Minibinder designs against a DUF47 domain-containing protein from the Terrabacteria group

Target sequence: MPPLWRVARPSAATVPAGMRFRLVPTDDRFFDLFAQSAANVAEAARRLRDRVTAPTDADARHDRVRECERTGDELTHEILTRLNSTFVTPFDREDIHALAEELDDVVDDMLEVSLRMQLLSVSEPLHELGEQADLLVQMADETVGLVDRLESMKGVQPYLERIDRLESEGDAVYRRTVARLFSGEFEALDVLRWKDIVEAMEAALNTIEDISNVVEAIVLKHA

Starting binder, 92 residues: MDEELFAFGLDFQEALRKIPRRYRELRVMLRYGLYRIFEALEQGDREEARRLARELMNDLRRVISSPSASEREKRYAQTMLRKMQELEELLQ

Computed backbone of the complex, before any changes:
């Protein structure tokens, strides 16, 4: 009855108890690693919002985003390493790989925003970047909830709907921002700088939506 | 007047966006290089802009000739080198 009971009765001729025990508990580990990666995405989004909205400590705030990128890389490496050594997985291997890659990609996209702000030395705030950052935090928080539903494969629809709505709001902010950048209000070099940065933020929002699409596909396969 | 340079900047950014994220060092080099050139132009220092353009072109040639760069990365670098040659002509 207990999990120890299943491990404690190995065939002496086929499988050592230790090997059977390790194979059985690995399924729970994938869901835990995905939850940790989603939490890291939400933390990265908050640190990026702090970076784009705070008037001070740009280098330190950039470093805090980079910490999340390193954490995400480590989690992705662990997921993929376990995938290579795990015989039975909780859902399709290609979906585990795709989800791990999308979670890693969104933190890379967030770091890219901060990196472009460092490299391009923008001097005046762009209000719309703060609007995009707020939406990014909201979408990342919904992604945490969505990923938490992955083990049960139930209750995903409200999260998918909220992420879709937030992405639509982000698209509208992005379009309005580009229109204002080209309005004649900005010097030409500042148009290039801000367009580059705003496009990076839009890419981060789109990658979060891609995560939701991967989760939706996984759930549909198991309905 | 500066419309040709602005149009070049937009075109360069679009081409840079198409370079896969796995070539991060190439992408950063190109973005930073473009920024430095255009900052010099904004300050009215056309001589410095020409010097920085030549530096970026030399950096691209180093990528193209590198035994450690993949053929795909070299092709992206070649495309960007051709764009830098267009910029060099605009800066004359």
């Amino acid at each position: 009855m207990p999990p120890l009971w299943r491990v404690a009765r190995p065939s002496a001729a086929t499988v050592p108890a230790g090997m059977r025990f390790r194979l059985v508990p690995t399924d729970d580990r994938f869901f835990d690693l995905f939850a940790q990666s989603a939490a890291n995405v939400a933390e990265a989004a908050r640190r990026l919002r702090d970076r784009v909205t705070a008037p001070t400590d740009a280098d330190a705030r950039h470093d805090r985003v980079r910490e999340c990128e390193r954490t995400g890389d480590e989690l992705t490496h662990e997921i993929l390493t376990r995938l290579n050594s795990t015989f039975v997985t909780p859902f399709d291997r290609e979906d585990i790989h795709a989800l791990a890659e999308e979670l890693d990609d969104v933190v890379d996209d967030m770091l890219e925003v901060s990196l472009r702000m460092q490299l391009l030395s923008v001097s005046e705030p762009l209000h719309e970047l703060g609007e995009q950052a707020d939406l990014l935090v909201q979408m990342a928080d919904e992604t945490v909830g969505l990923v938490d539903r992955l083990e049960s494969m139930k209750g995903v629809q409200p999260y998918l709907e909220r992420i879709d709505r937030l992405e639509s709001e982000g698209d509208a902010v992005y379009r309005r921002t580009v229109a204002r950048l080209f309005s004649g209000e900005f010097e030409a070099l500042d148009v290039l700088r801000w367009k580059d940065i705003v496009e990076a933020m839009e890419a981060a929002l789109n990658t979060i939506e891609d995560i939701s699409n991967v989760v939706e596909a996984i759930v549909l396969k198991h309905a | 007047m500066d419309e040709e340079l602005f149009a070049f900047g937009l075109d360069f950014q679009e081409a840079l966006r198409k370079i896969p994220r796995r070539y991060r060092e190439l992408r950063v080099m190109l973005r930073y290089g473009l920024y430095r050139i255009f900052e010099a132009l904004e300050q009215g220092d056309r001589e410095e802009a020409r010097r920085l353009a030549r530096e970026l072109m030399n950096d691209l040639r180093r990528v193209i000739s590198s035994p450690s760069a993949s053929e795909r990365e070299k092709r992206y670098a070649q495309t960007m080198l051709r764009k830098m040659q267009e910029l060099e002509e605009l800066l004359q």

The target's site is mostly helical. It includes an acidic stretch (Asp105, Asp108, Asp109, Glu112), nearby Arg116, Leu119 and Leu120, and a nonpolar patch (Phe182, Ala188, Leu189, Val191, Leu192) bordered by Arg193, Lys195 and Asp196. All structures and binding effects here are computed, not measured. Changes are always in the binder, and the residues they touch are the target's. Each design is compared with the parent sequence, the best so far.

The first design makes Arg27Glu, Arg31Tyr and Tyr35Lys in helix 2. Arg27 lies near the target's Arg116, Arg31 forms salt bridges with Glu112 and Asp196, and Tyr35 rests on Leu120 and Arg193. The variant is predicted to be a far weaker binder. It has no reliable pose, so the cause is unclear.

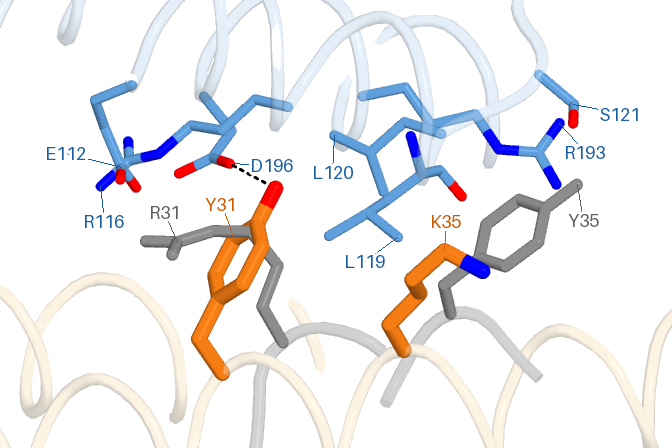
Arg31Tyr and Tyr35Lys near Glu112, Leu120 and Asp196, with old side chains gray, new ones orange and target residues blue. Each close-up shows one of several predicted models, with close polar atoms joined by dashes; the discussion ignores those that don't recur across predictions.

Arg21Leu replaces a loop residue paired with Asp105 and Asp109, and Tyr35Thr shrinks the side chain on Leu120 and Arg193. Predicted binding holds, and the parent stays. Leu21 lies against Asp108 and Glu112 while Thr35 keeps Leu120, so new packing may offset the lost salt bridges.

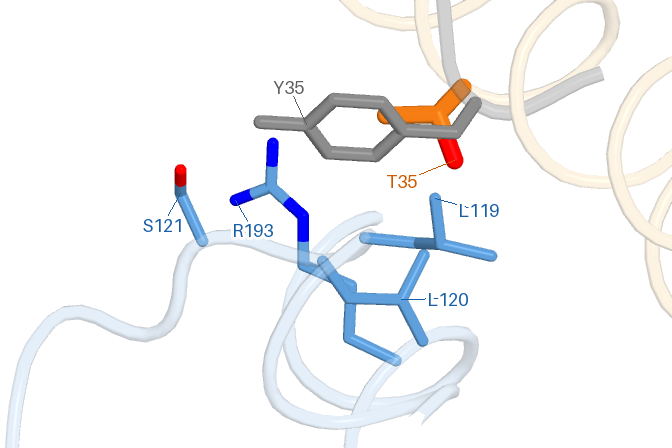
Tyr35Thr near the target's Leu120 and Arg193.

Phe6His alters the helix 1 ring that covers Phe182, Ala188, Val191 and Leu192, while Val28Phe enlarges a residue grazing Leu115 and Leu119. Modelled recognition is much poorer, with no dependable placement. Polar histidine may suit the patch badly, or Phe28 may crowd the interface.

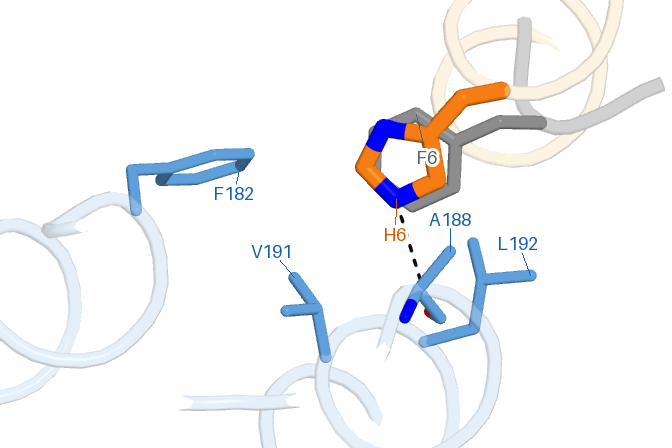
Phe6His with the target's Phe182, Ala188, Val191 and Leu192.

Phe6Met puts a flexible chain on the same patch, and Gln13Arg replaces a residue that touches Asp196 and hydrogen bonds to the Leu192 backbone. The calculations strongly disfavor this complex. No trustworthy pose emerges to show which change is responsible.

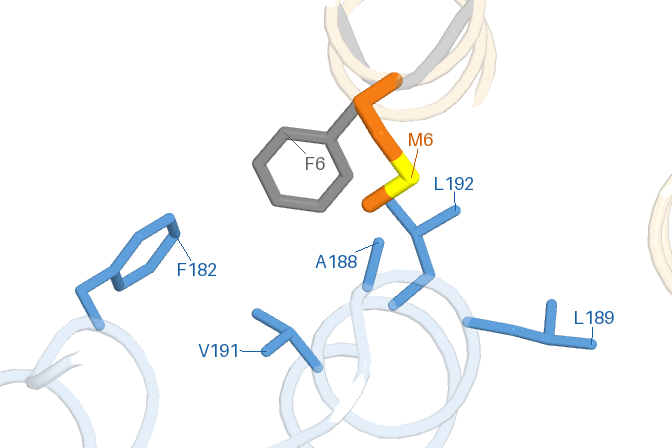
Phe6Met, overlaid on the parent's pose, near the target's Phe182 and Leu192.

Phe6Leu sets a branched side chain on the patch, together with Glu39Gln at a residue that only brushes Leu189 and Arg193. The binder is expected to bind worse. Leu6 keeps Ala188 and Leu192 but misses Phe182 and Val191, while position 39 remains marginal, suggesting that leucine covers too little surface.

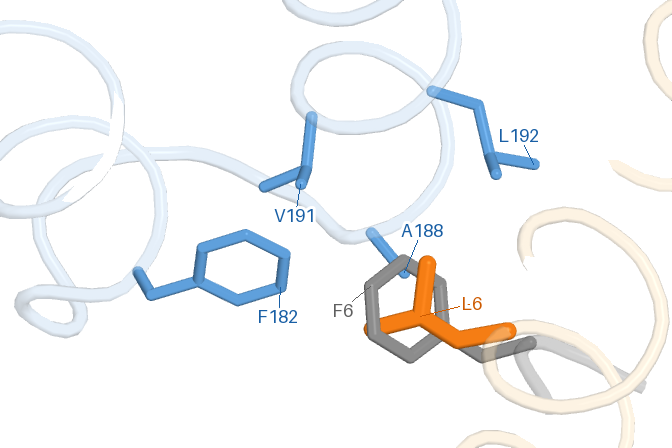
Phe6Leu with the target's Phe182, Ala188, Val191 and Leu192.

Phe6Tyr adds a hydroxyl at the patch, and Tyr35Phe removes one beside Leu120 and Arg193. This variant is a much weaker binder in the model. Phe35 gains Leu189 and Leu192, but Tyr6 loses Phe182, perhaps because a hydroxyl fits poorly in these nonpolar surroundings.

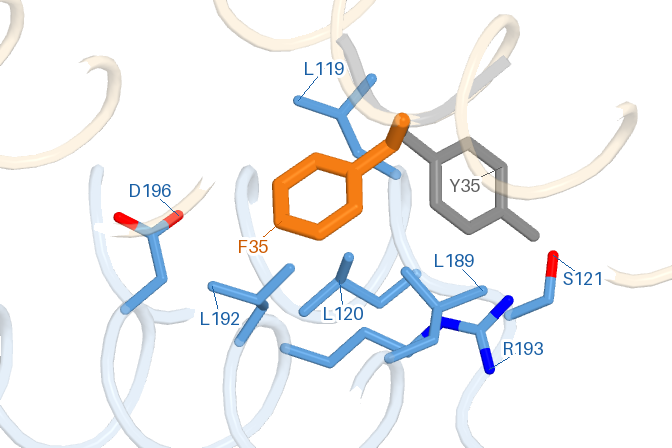
Tyr35Phe near the target's Leu120, Leu189, Leu192 and Arg193.

Gln13Leu gives up the hydrogen bond to the Leu192 backbone, and Arg27Gln removes a positive charge near Arg116. Predicted binding improves, and this becomes the parent sequence. Leu13 packs against Leu192 and Asp196, and Gln27 makes no lasting contact. Nonpolar packing, reduced repulsion or both could account for the gain.

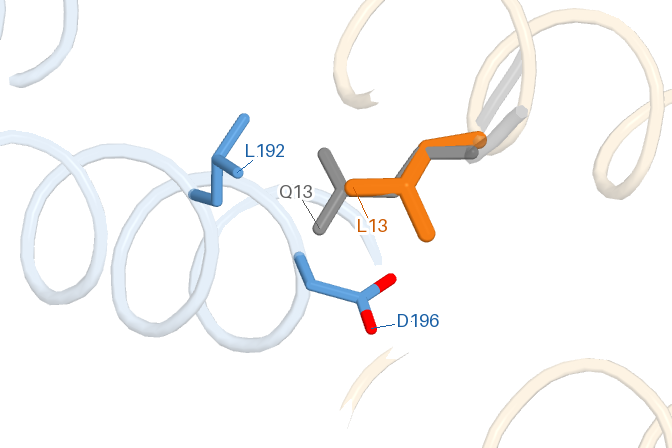
Gln13Leu with the target's Leu192 and Asp196.

Leu10Phe, Arg24Ala and Phe38Met come next. In the parent, Leu10 touches Phe182 and Leu192, Arg24 pairs with Asp108, and Phe38 lies on Leu189 and Leu192. Computed recognition is poorer. Phe10 trades Leu192 for Lys195, Met38 keeps only Leu189, and Ala24 loses the salt bridge. Uncovering Leu192 and unpairing Asp108 may both cost something.

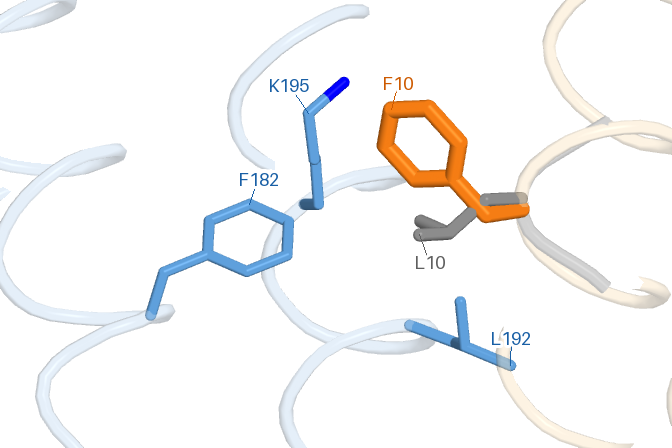
Leu10Phe with the target's Phe182, Leu192 and Lys195.

Arg31Thr, Tyr35Arg and Phe38Leu rework helix 2. Arg31 bridges Glu112 and Asp196, Phe38 covers Leu189 and Leu192, and Tyr35 now hydrogen bonds to Asp196 and the Leu192 backbone. The calculations weigh heavily against this design. Leu38 keeps its partners, but Thr31 and Arg35 lie on Leu119 and Leu120, with Arg35 bonding to Ser121. Losing both positions' links to Asp196 is a possible cause.

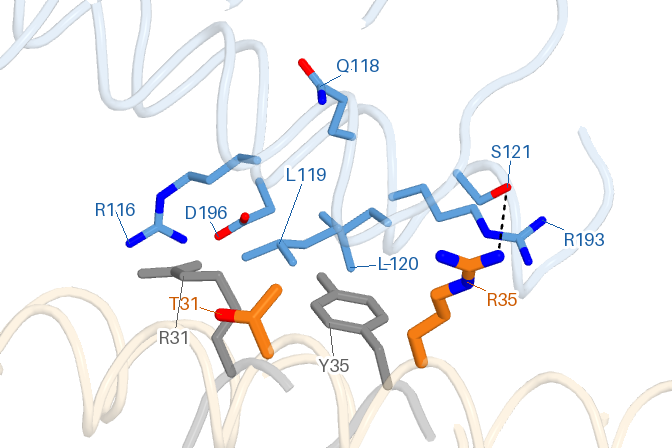
Tyr35Arg and Arg31Thr near the target's Leu119, Leu120, Ser121 and Asp196.

Gln27Lys changes a residue with no regular partner, and Tyr32Arg one that rests on Leu119. The binder is expected to bind better, and both changes enter the parent sequence. Arg32 still touches Leu119 and Lys27 stays free, so contacts do not explain the gain. Extra positive charge might suit the site's acidic residues.

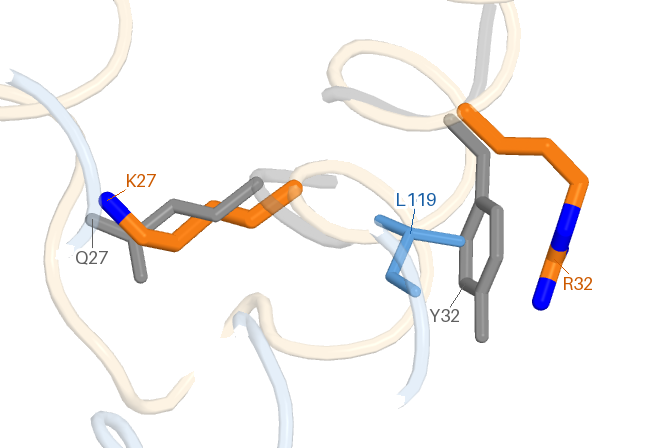
Tyr32Arg with the target's Leu119.

Leu13Ala, Arg21Pro and Glu42Asp alter the residues on Leu192 and Asp196, on Asp105 and Asp109, and on Leu189, respectively. The variant is predicted to be a far weaker binder and cannot be placed with confidence. Alanine offers little packing and proline restricts the loop, but neither effect is isolated.

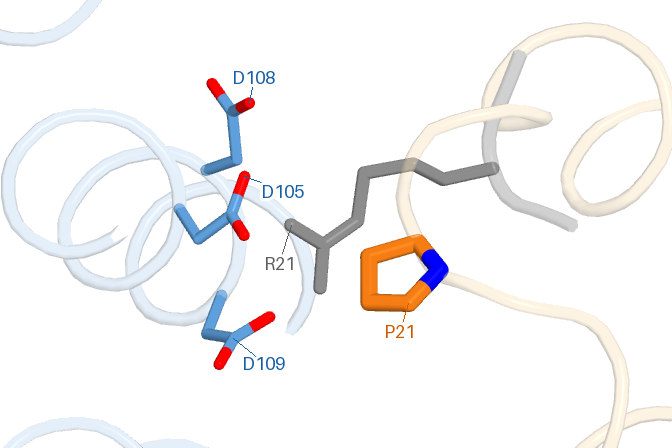
Arg21Pro near the target's Asp105, Asp108 and Asp109.

Leu5Glu and Val28Met change residues without stable target contacts, and Phe38Met replaces the ring on Leu189 and Leu192. Modelled binding improves, and all three are carried forward. Glu5 stays free, Met28 grazes Leu119, and Met38 keeps Leu192, while the binder's Met1 and Glu39 reach Leu192 and Leu189. This repacking may help, and it suggests that Phe38Met alone does not explain the earlier loss with Leu10Phe and Arg24Ala.

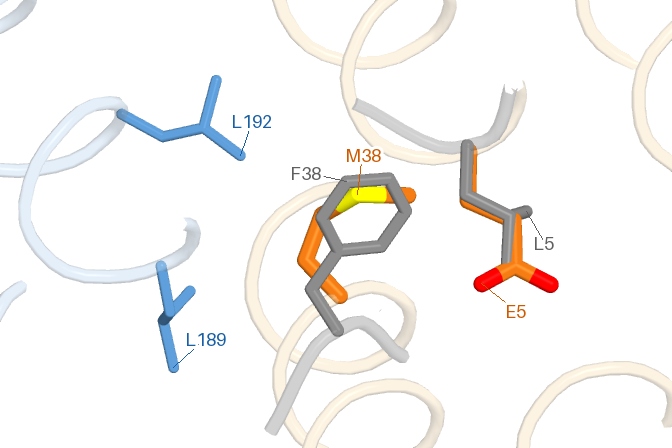
Phe38Met and Leu5Glu, with the target's Leu189 and Leu192.

Leu10Ile reshapes the side chain on Phe182 and Leu192, and Arg31Asn shortens the one bridging Glu112 and Asp196. Predicted recognition is much poorer. Ile10 loses Phe182, while Asn31 touches Leu119 and hydrogen bonds to Asp196 but leaves Glu112 and Arg116. Reduced reach at either position could be responsible.

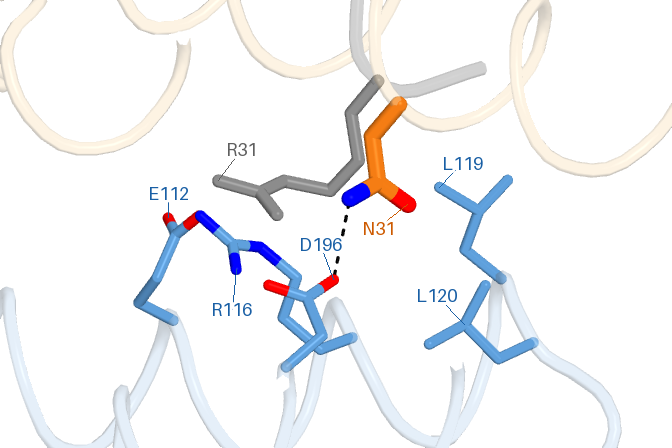
Arg31Asn near the target's Glu112, Arg116, Leu119 and Asp196.

Arg31Leu removes the same salt bridges, alongside Ala53Val in helix 3, which has no target partner. The calculations find this roughly neutral, and the parent is kept. Leu31 still packs against Arg116 and Leu119, though Tyr35 loses its backbone hydrogen bond. Ending the repulsion from Arg116 may compensate, as may a new salt bridge from the binder's Arg24 to the target's Glu69.

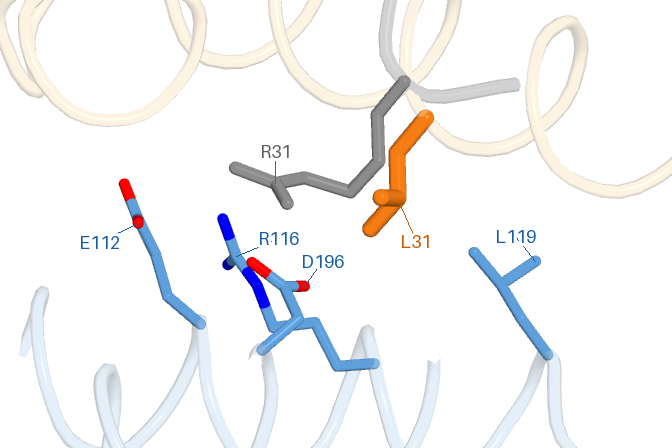
Arg31Leu with the target's Glu112, Arg116, Leu119 and Asp196.

Arg31Leu returns with Ile19Val in a loop and Glu71Pro in helix 4, both at positions without target partners. Expected binding is about the same, so the parent stands. Leu31 packs as before, and the binder's Lys27 and Arg17 pair with Glu112 and Glu199. The salt bridges at position 31 therefore look replaceable.

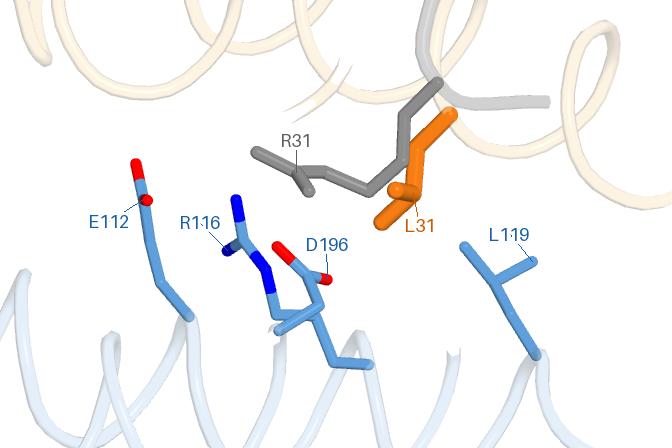
Arg31Leu in this design, near the target's Glu112, Arg116 and Leu119.

Leu10Asp puts a charge where leucine meets Phe182 and Leu192, Arg31Tyr replaces the bridge to Glu112 and Asp196, and Arg32Gln alters a contact with Leu119. The variant is a far weaker binder by prediction. Asp10 leaves the patch for Lys195, Tyr31 hydrogen bonds to Asp196, and Gln32 only skims Leu119. The new polar contacts probably cannot repay the lost nonpolar packing.

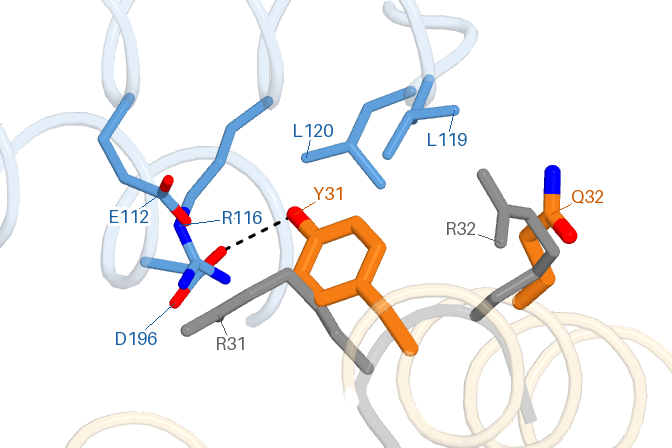
Arg31Tyr and Arg32Gln near the target's Arg116, Leu119, Leu120 and Asp196.

Glu42Ala trims a residue that touches Leu189 and sits near the like-charged Glu187, while Glu73Met changes a noncontacting position in helix 4. Computed binding holds, and neither change is kept. Ala42 still reaches Leu189, suggesting that the carboxylate matters little.

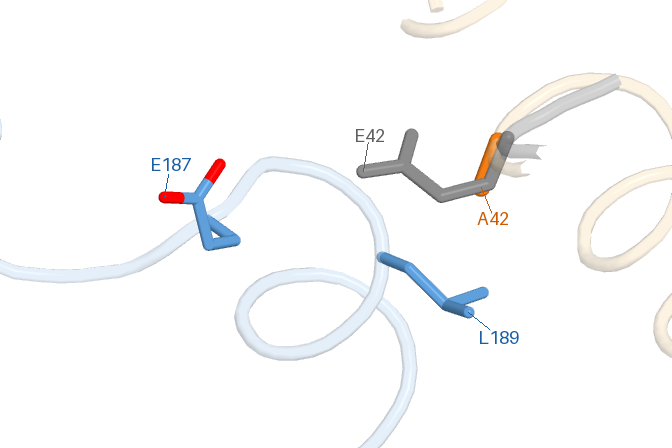
Glu42Ala with the target's Glu187 and Leu189.

Phe6Tyr, at the ring covering the nonpolar patch, is paired with Leu13Val, at a residue lying against Asp196. Modelled recognition is far poorer. Val13 keeps Asp196, but Tyr6 again loses Phe182 and the binder's Met1 leaves Leu192. The repeated loss points toward the hydroxyl, although valine may contribute.

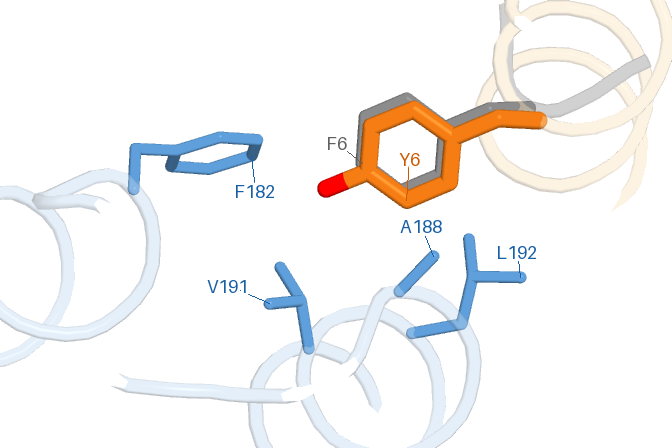
Phe6Tyr with the target's Phe182, Ala188, Val191 and Leu192.

The best design carries Leu5Glu, Gln13Leu, Arg27Lys, Val28Met, Tyr32Arg and Phe38Met. It is predicted to bind far better than the start, with a confidently modelled interface.

Final binder: MDEEEFAFGLDFLEALRKIPRRYRELKMMLRRGLYRIMEALEQGDREEARRLARELMNDLRRVISSPSASEREKRYAQTMLRKMQELEELLQ

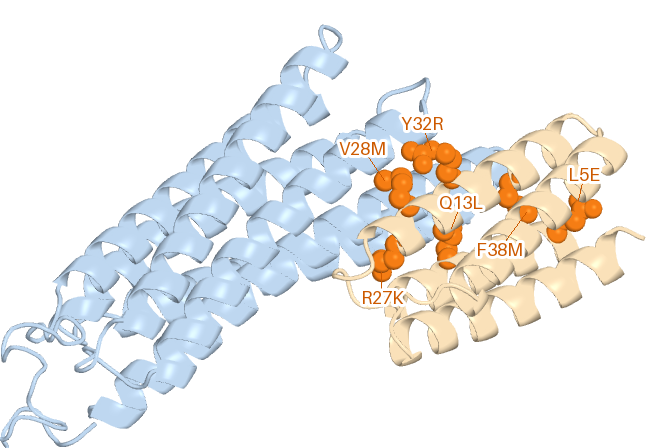
The final complex, with the target pale blue, the binder pale orange and side chains that differ from the start as orange spheres.

The predictions favor close nonpolar coverage of the target's Phe182 and Leu192, using phenylalanine at binder position 6 and leucine at 10. Every design replacing either fares worse, though always with other changes present. Leucine at 13 and methionine at 38 suit the same region. Tyr35 links Leu120, Leu192 and Asp196 in the final model, although an early design tolerates threonine there.

Toward the acidic stretch, the best design uses Arg21 and Arg24, with leucine tolerated at 21 in one combination. Position 31 accepts arginine or leucine, both of which pack on Arg116 and Leu119, and arginine suits position 32. The models argue against polar or differently shaped side chains at 6 and 10, against shrinking Leu13, and against trading packing on the nonpolar patch for a salt bridge at its edge.